# Recognizing an HTH OST-type domain with a nanobody

The target, an HTH OST-type domain-containing protein from Rodentibacter trehalosifermentans, presents a chemically mixed site. Aromatic and aliphatic side chains on its helices and strands lie between a basic loop and an acidic one. A binder has to cover the nonpolar surface without stranding the polar groups around it.

Target sequence: MKKNDDIESNINYDEIKKAFEKVEKNGTALLSTFAESLNRIGFQYKSHGYKRFFDFCNDLEGYEIISHDDDQTFSIKPQN

Starting nanobody: QVQLQESGGGLVQAGGSLRLSCAASGSDLGIIRWDWDRQAPGKQRELVATINILGRINYADSVKGRFTISRDNAKNTVYLQMNSLKPEDTAVYYCNAKEFLYGGTWDDYWGQGTQVTVSS

Predicted structure:
């Protein structure tokens, strides 16, 4: 897959997908667990120009963020 | 470390209005939720209002329709507009911010509180 096809310059979406797949359950991952998975592979969202991890996740093409009932727990899942 | 600074408290007559502000110091903050709590003398601290990073808002039943929480993401600031104030709203109001840390944990920060006194 060519890097030129990524929406966000320099983002490796195969790396994102791998990190998501390591921690997802039934197609959804806790944002905290996704962050841990990305961190373990050395992914640094700040190197892509984001100041906050949540903004990076909110901009990921093909993914959406879900707020849980406690308003402080979040999950991420692929968009269909 | 994040520091929260509240302002806007004071003395107001019943039926009046106040606007509280709470600003978080720092850059690159990952604040995912803001709360306003209050504690009246001799009472337990109670949650008044919440707003999270996706814009979901909840209020305590006692303030619904009278209080409005809002935020300014660019200024790392949360507000509480308090209308139709009643003597039972007299309390110290505290802001709270919950920051998501990369690595999967989060931190909880509290302000020092601001006094709101509503006279009858």
């Amino acid at each position: 897959m060519k890097k030129n096809d990524d929406i966000e310059s320099n983002i490796n979406y195969d790396e994102i997908k791998k990190a998501f797949e390591k921690v997802e359950k039934n197609g959804t991952a806790l944002l905290s667990t996704f962050a841990e998975s990305l961190n373990r592979i050395g992914f640094q969202y700040k190197s892509h120009g984001y100041k906050r991890f949540f903004d990076f996740c909110n901009d990921l093409e093909g993914y959406e963020i879900i707020s849980h009932d406690d308003d402080q727990t979040f999950s991420i899942k692929p968009q269909n | 470390q994040v520091q929260l600074q509240e302002s806007g408290g004071g003395l107001v007559q019943a039926g009046g209005s106040l606007r509280l502000s709470c600003a978080a110091s720092g850059s690159d903050l990952g604040i995912i939720r803001w709360d306003w709590d209050r504690q009246a003398p001799g009472k337990q601290r109670e949650l008044v209002a919440t707003i999270n990073i996706l814009g979901r808002i909840n209020y305590a039943d006692s303030v619904k329709g009278r209080f409005t929480i809002s935020r300014d993401n660019a200024k790392n600031t949360v507000y509480l507009q308090m209308n139709s104030l009643k003597p039972e709203d007299t309390a110290v109001y505290y802001c709270n911010a919950k920051e998501f840390l990369y690595g999967g944990t989060w931190d909880d920060y509290w302000g020092q509180g601001t006094q709101v006194t509503v006279s009858s």

All structures and binding outcomes here come from computation, and none has been measured. Residues are numbered sequentially along each chain, not by an antibody scheme. Each design is compared with the parent sequence, the best one found up to that point.

At the start, the nanobody's CDR1 reaches target K51, D70, Q72 and F74. Its CDR2 meets target F54, S67, D71 and F74, while CDR3 lies against the helical surface around target A35 and F53.

## Y102K

Our calculations indicate that Y102K, in CDR3, disfavors complex formation. The parent's tyrosine rests against target A35, N39, Y45 and F53 and hydrogen-bonds to the backbone of N39 and F43. With lysine, no reliable binding arrangement emerges. A flexible, charged chain is probably a poor substitute for a flat ring in this largely nonpolar setting.

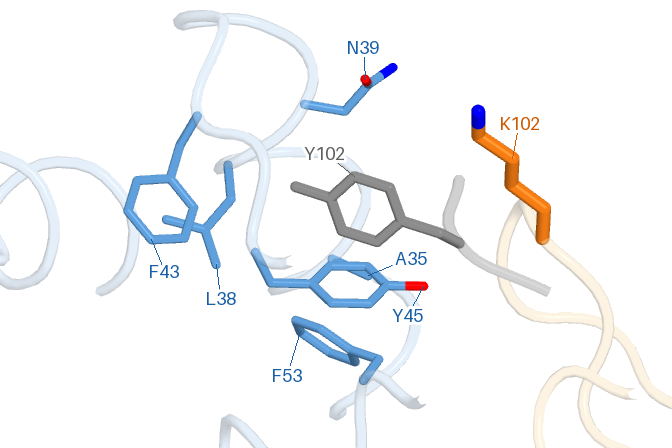
Y102K near target A35, N39, F43, Y45 and F53, with the old side chain gray, the new one orange and target residues blue. These views use one predicted model apiece and draw its polar contacts as dashes; some don't hold up in repeat predictions, and the text doesn't count them.

## L29Y + I53R

With L29Y + I53R in place, predicted binding falls. Binder L29, in CDR1, only grazes target R52, whereas binder I53, in CDR2, lies against target F54 and F74. The variant cannot be placed with confidence. Burying a charge beside two phenylalanines may be costly, but either replacement could be responsible.

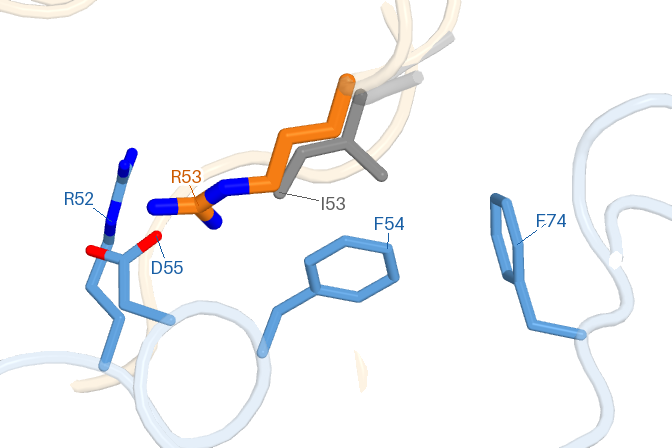
I53R, overlaid on the parent's pose, near target R52, F54, D55 and F74.

## L54V + Y102L

One would expect the L54V + Y102L variant to bind more weakly than the parent sequence, and its position on the target is uncertain. Binder L54, in CDR2, contacts target F54, S67 and F74, which a shorter valine may struggle to reach. Leucine at 102 lacks both the ring and the hydroxyl of tyrosine. The two effects cannot be separated.

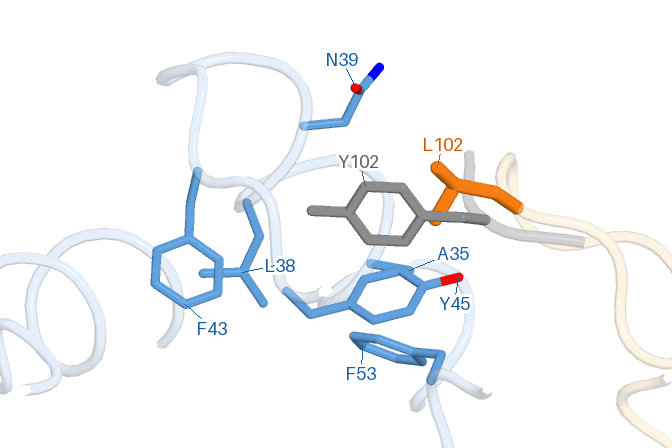
Y102L near target A35, L38, N39, F43, Y45 and F53.

## N52R

Introducing N52R into CDR2 is predicted to lower binding. The asparagine hydrogen-bonds to target S67 and the backbone of D71, and fits against D71 and F74. Arginine yields no dependable model of the complex. Although its charge complements the aspartate, it is probably too long for this niche.

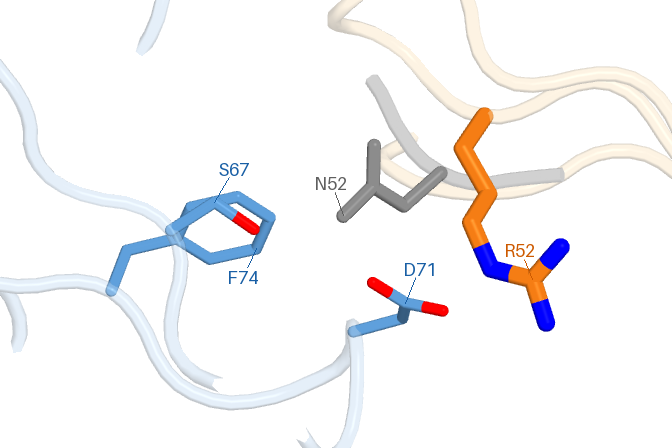
N52R near target S67, D71 and F74.

## R33W

The calculations indicate that R33W, in CDR1, favors complex formation. Arginine hydrogen-bonds to target Q72 and the backbone of D70; tryptophan instead lies against D71 and Q72. Even a polar loop offers surface to cover, and a rigid indole may cover it at less cost than ordering and desolvating an arginine. R33W joins the parent sequence.

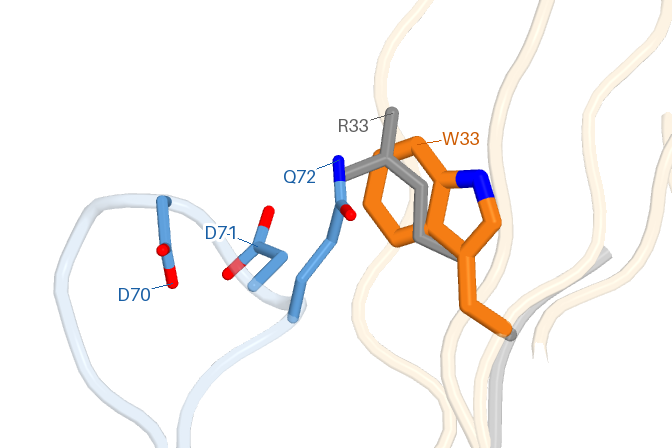
R33W near target D70, D71 and Q72.

## F100Y

With F100Y in CDR3, modelled binding falls. The phenylalanine sits among target L31, S32, A35 and F53, and the tyrosine variant has no well-defined bound position. The only addition is a hydroxyl, which may find neither room nor a hydrogen-bonding partner there.

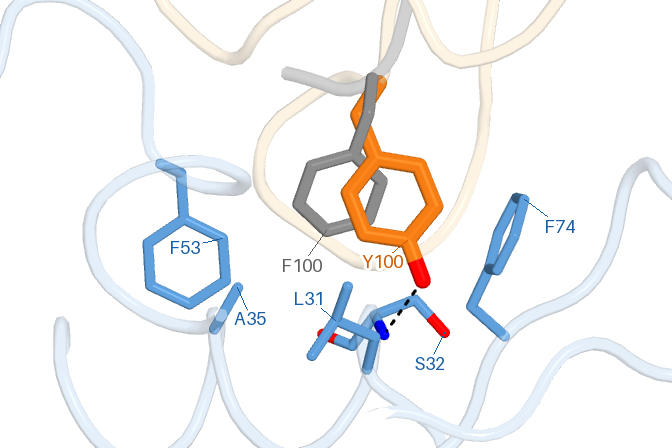
F100Y near target L31, S32, A35, F53 and F74.

## L29K + Y102K

The L29K + Y102K variant would be expected to bind far more weakly than the parent sequence. In that parent, the backbone of binder L29 hydrogen-bonds to target R52, and binder Y102 also reaches target L38. No convincing complex forms. Y102K was already unfavorable alone, and a lysine near target R52 may add repulsion.

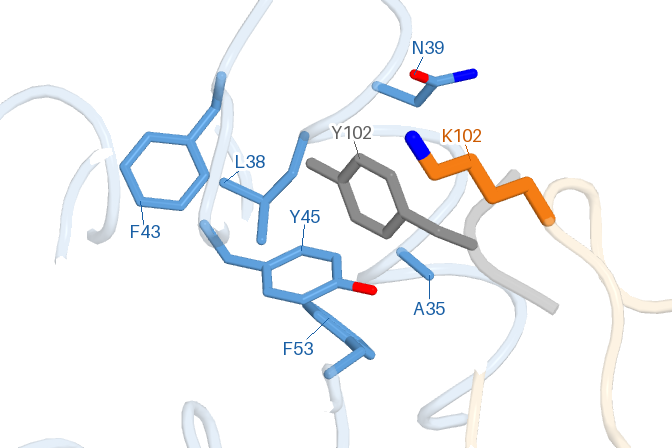
Y102K, superimposed on the parent's pose, near target A35, L38, N39, Y45 and F53.

## N52S + Y102A

Introducing N52S + Y102A is predicted to lower binding sharply, and leaves the docking unresolved. Serine may be too short to bridge target S67 and D71 as asparagine does, while alanine removes the ring that lies against target Y45 and F53. How the penalty divides between them is unknown.

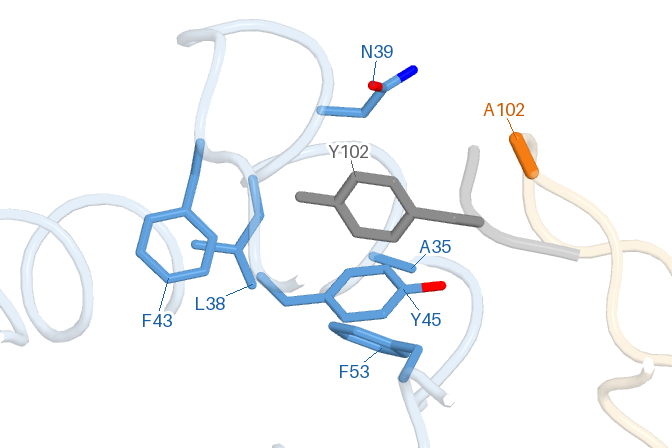
Y102A, laid onto the parent's pose, near target A35, N39, F43, Y45 and F53.

## R56D

By our calculations, R56D strongly disfavors complex formation. This CDR2 arginine rests on target S67 and D71 and forms a salt bridge with the latter. The aspartate variant finds no reliable placement, plausibly because an attraction becomes a repulsion.

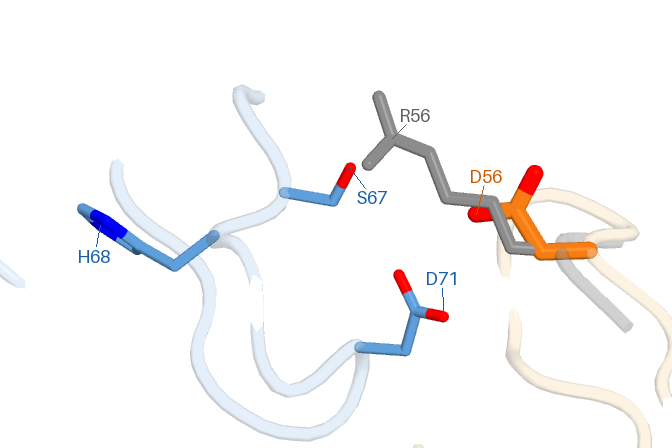
R56D near target S67, H68 and D71.

## Y102P

With Y102P in place, computed binding falls and the bound arrangement is uncertain. Proline cannot span the surface from target A35 to F53 or donate hydrogen bonds to the backbone of N39 and F43. It may also distort CDR3.

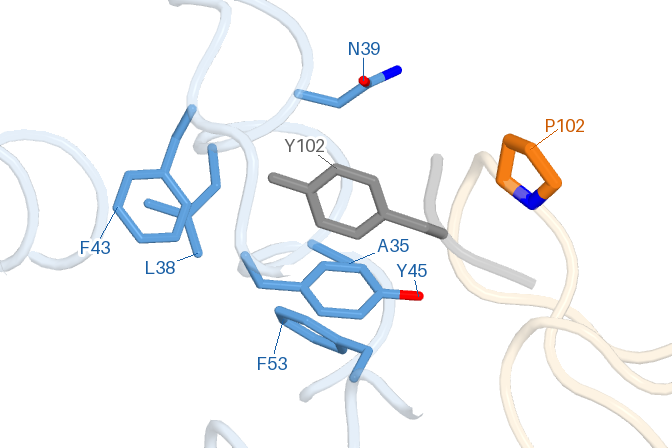
Y102P, overlaid on the parent's pose, near target A35, N39, F43, Y45 and F53.

## G30D

One would expect the G30D variant to bind far more tightly than the parent sequence. This CDR1 glycine merely brushes target R52. Aspartate contacts target R52, F53 and F54 and hydrogen-bonds to the backbone of both phenylalanines. These begin a helix, where exposed NH groups suit a carboxylate, so the gain probably reflects helix capping. Contact with target F54 also passes from binder L54 to binder F100. G30D is carried forward.

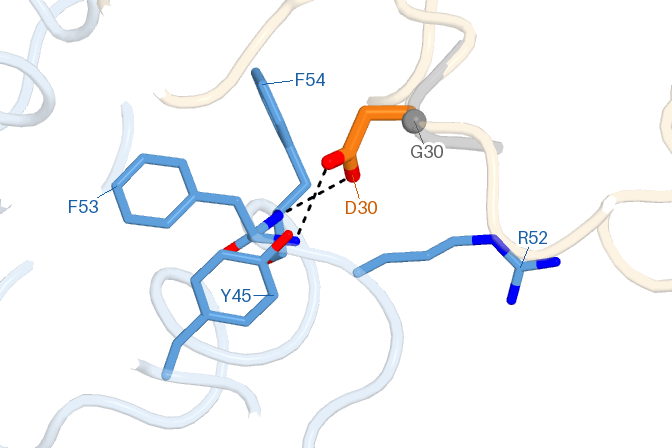
G30D near target Y45, R52, F53 and F54.

## W33R

Introducing W33R is predicted to lower binding. The restored arginine hydrogen-bonds to target Q72 and the backbone of D70, and touches Q72, but gives up tryptophan's packing on D71. Binder K98 gains contact with target Q72, and binder Y102 a bond to the N39 backbone. These additions evidently do not compensate, and tryptophan stays.

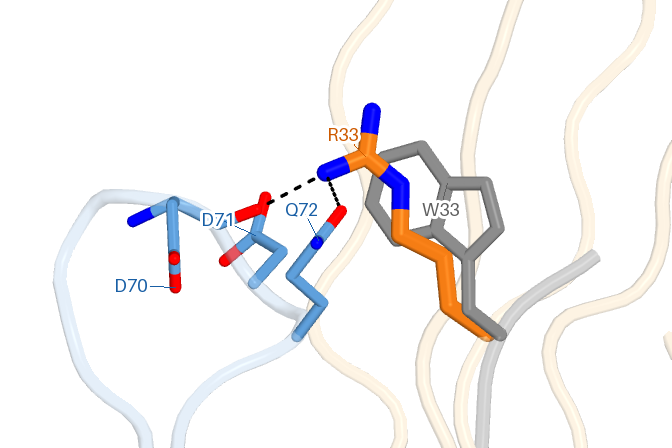
W33R near target D70, D71 and Q72.

## L29A

Our calculations indicate that L29A strongly disfavors complex formation. The backbone hydrogen bond to target R52 survives. Elsewhere, binder D28 loses contact with target K51, while binder K98 gains contact with Q72. These shifts hardly explain so large an effect; the leucine may support the shape of CDR1 from within.

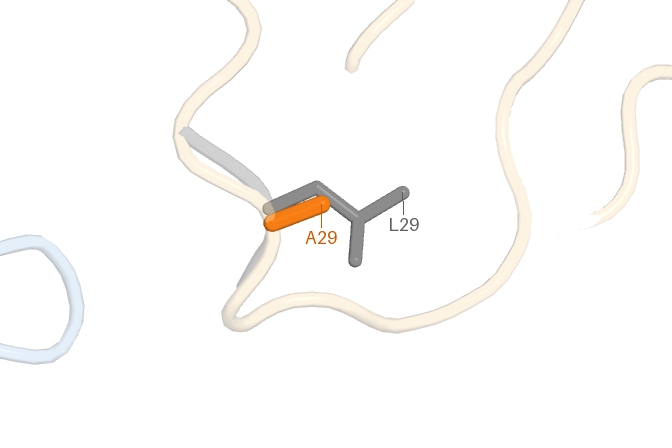
L29A, with no target residue close enough to be drawn.

## K98R

With K98R in CDR3, predicted binding stays about level. Both side chains hydrogen-bond to target Q72, so either long, basic donor appears to serve. The parent sequence keeps lysine.

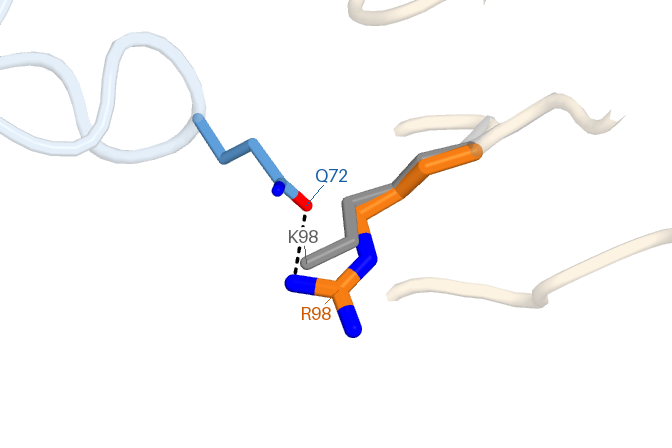
K98R beside target Q72.

## R56D + Y102W

The R56D + Y102W variant would be expected to bind far more weakly than the parent sequence. Binder D56 hydrogen-bonds to target S67, but the salt bridge to D71 gives way to a close approach of like charges. Binder W102 keeps tyrosine's packing partners and trades the bond to the target F43 backbone for one to N39. Binder N52 loses its bond to target S67, and binder N76 gains one to target R52. Since R56D was strongly unfavorable alone, tryptophan's own effect remains open.

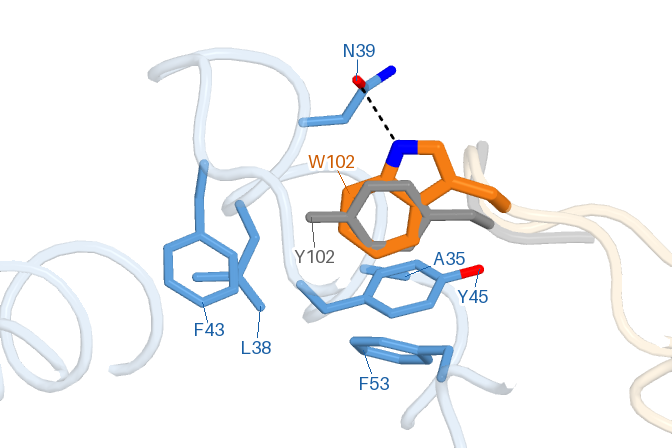
Y102W near target A35, L38, N39, F43, Y45 and F53.

## D30Y + G103T

Introducing D30Y + G103T is predicted to lower binding greatly, with no trustworthy model of the complex. Tyrosine removes the carboxylate that bonds to the backbone of target F53 and F54, a likely cause. However, binder G103 in CDR3 skims target E36 and N39, and a branched threonine there could also strain the loop.

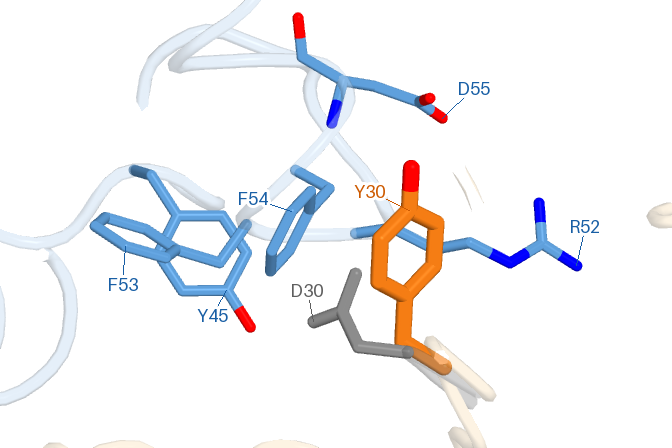
D30Y, superimposed on the parent's pose, near target Y45, R52, F53, F54 and D55.

## F100L + G103D

The calculations indicate that F100L + G103D favors complex formation. Leucine keeps contact with target L31 and S32 but lets go of A35, F53 and F54. Aspartate, like glycine, only skims target E36 and N39. Binder L54 regains packing on target F54 as binder D30 loses it, and binder N52 loses its bond to target S67 and its packing on D71. The contacts do not explain the gain, and neither replacement can be credited alone. Both enter the parent sequence.

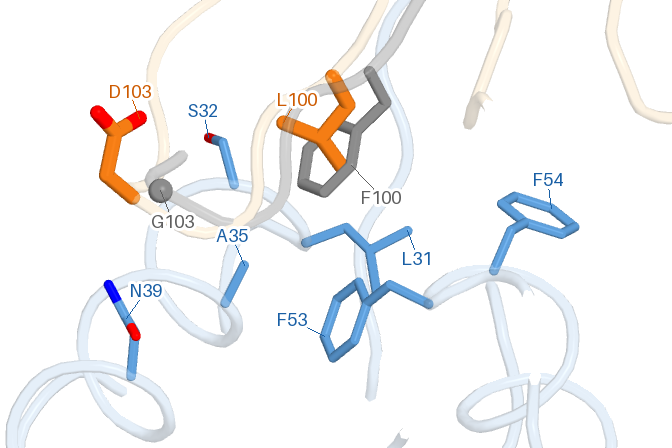
F100L + G103D near target L31, S32, A35, N39, F53 and F54.

## Y102P

With Y102P in this parent sequence, predicted binding falls steeply, and the variant has no settled position. The tyrosine it replaces still covers target A35, L38, N39, Y45 and F53 and bonds to the F43 backbone. The neighboring changes in CDR3 do not appear to make that ring dispensable.

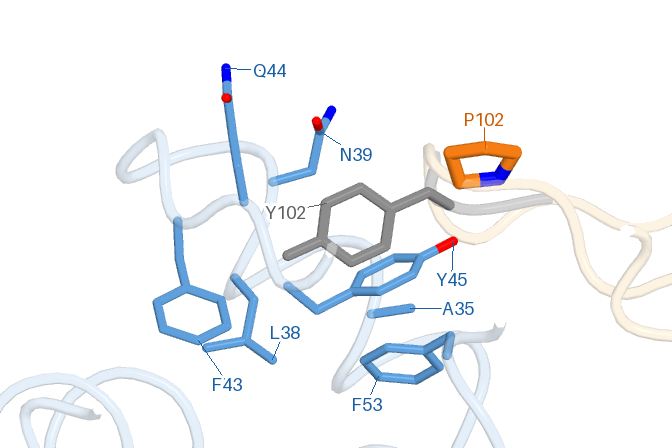
Y102P near target A35, L38, N39, F43, Q44, Y45 and F53.

## The resulting nanobody

The best design overall carries G30D + R33W + F100L + G103D. It is predicted to bind far better than the starting nanobody, through a confidently modelled interface.

Final sequence: QVQLQESGGGLVQAGGSLRLSCAASGSDLDIIWWDWDRQAPGKQRELVATINILGRINYADSVKGRFTISRDNAKNTVYLQMNSLKPEDTAVYYCNAKELLYDGTWDDYWGQGTQVTVSS

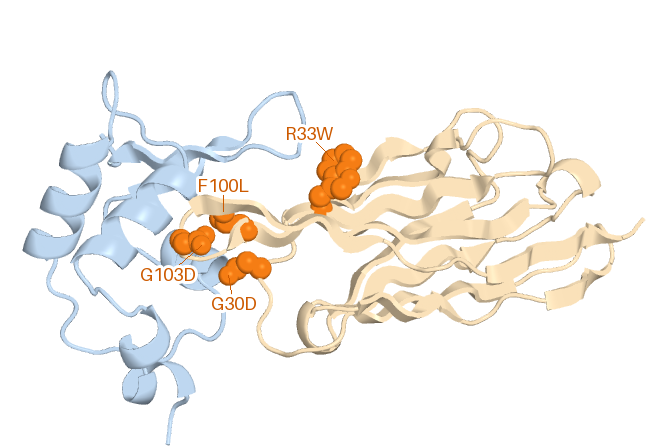
The final complex, with the target pale blue, the binder pale orange and side chains that differ from the start as orange spheres.

## What the target asks of a binder

The predictions favor three anchors. Binder D30 offers a small carboxylate to the backbone of target F53 and F54. Binder Y102 lays a ring across target A35, L38, N39, Y45 and F53 and hydrogen-bonds to the F43 backbone. Binder R56 pairs its positive charge with target D71.

Around these, the models prefer tryptophan to arginine at binder position 33, against target D71 and Q72. They retain a compact asparagine at 52 and leucine at 29, and accept lysine or arginine at 98. Binder I53 and L54 cover target F54 and F74, although neither was changed alone. Leucine at 100 is favored together with aspartate at 103.

The predictions argue against an acid at binder position 56, arginine at 52, alanine at 29, tyrosine at 100, and lysine or proline at 102. Overall, they favor nonpolar side chains over the target's exposed rings, with polar groups placed where a backbone partner or an opposite charge is within reach.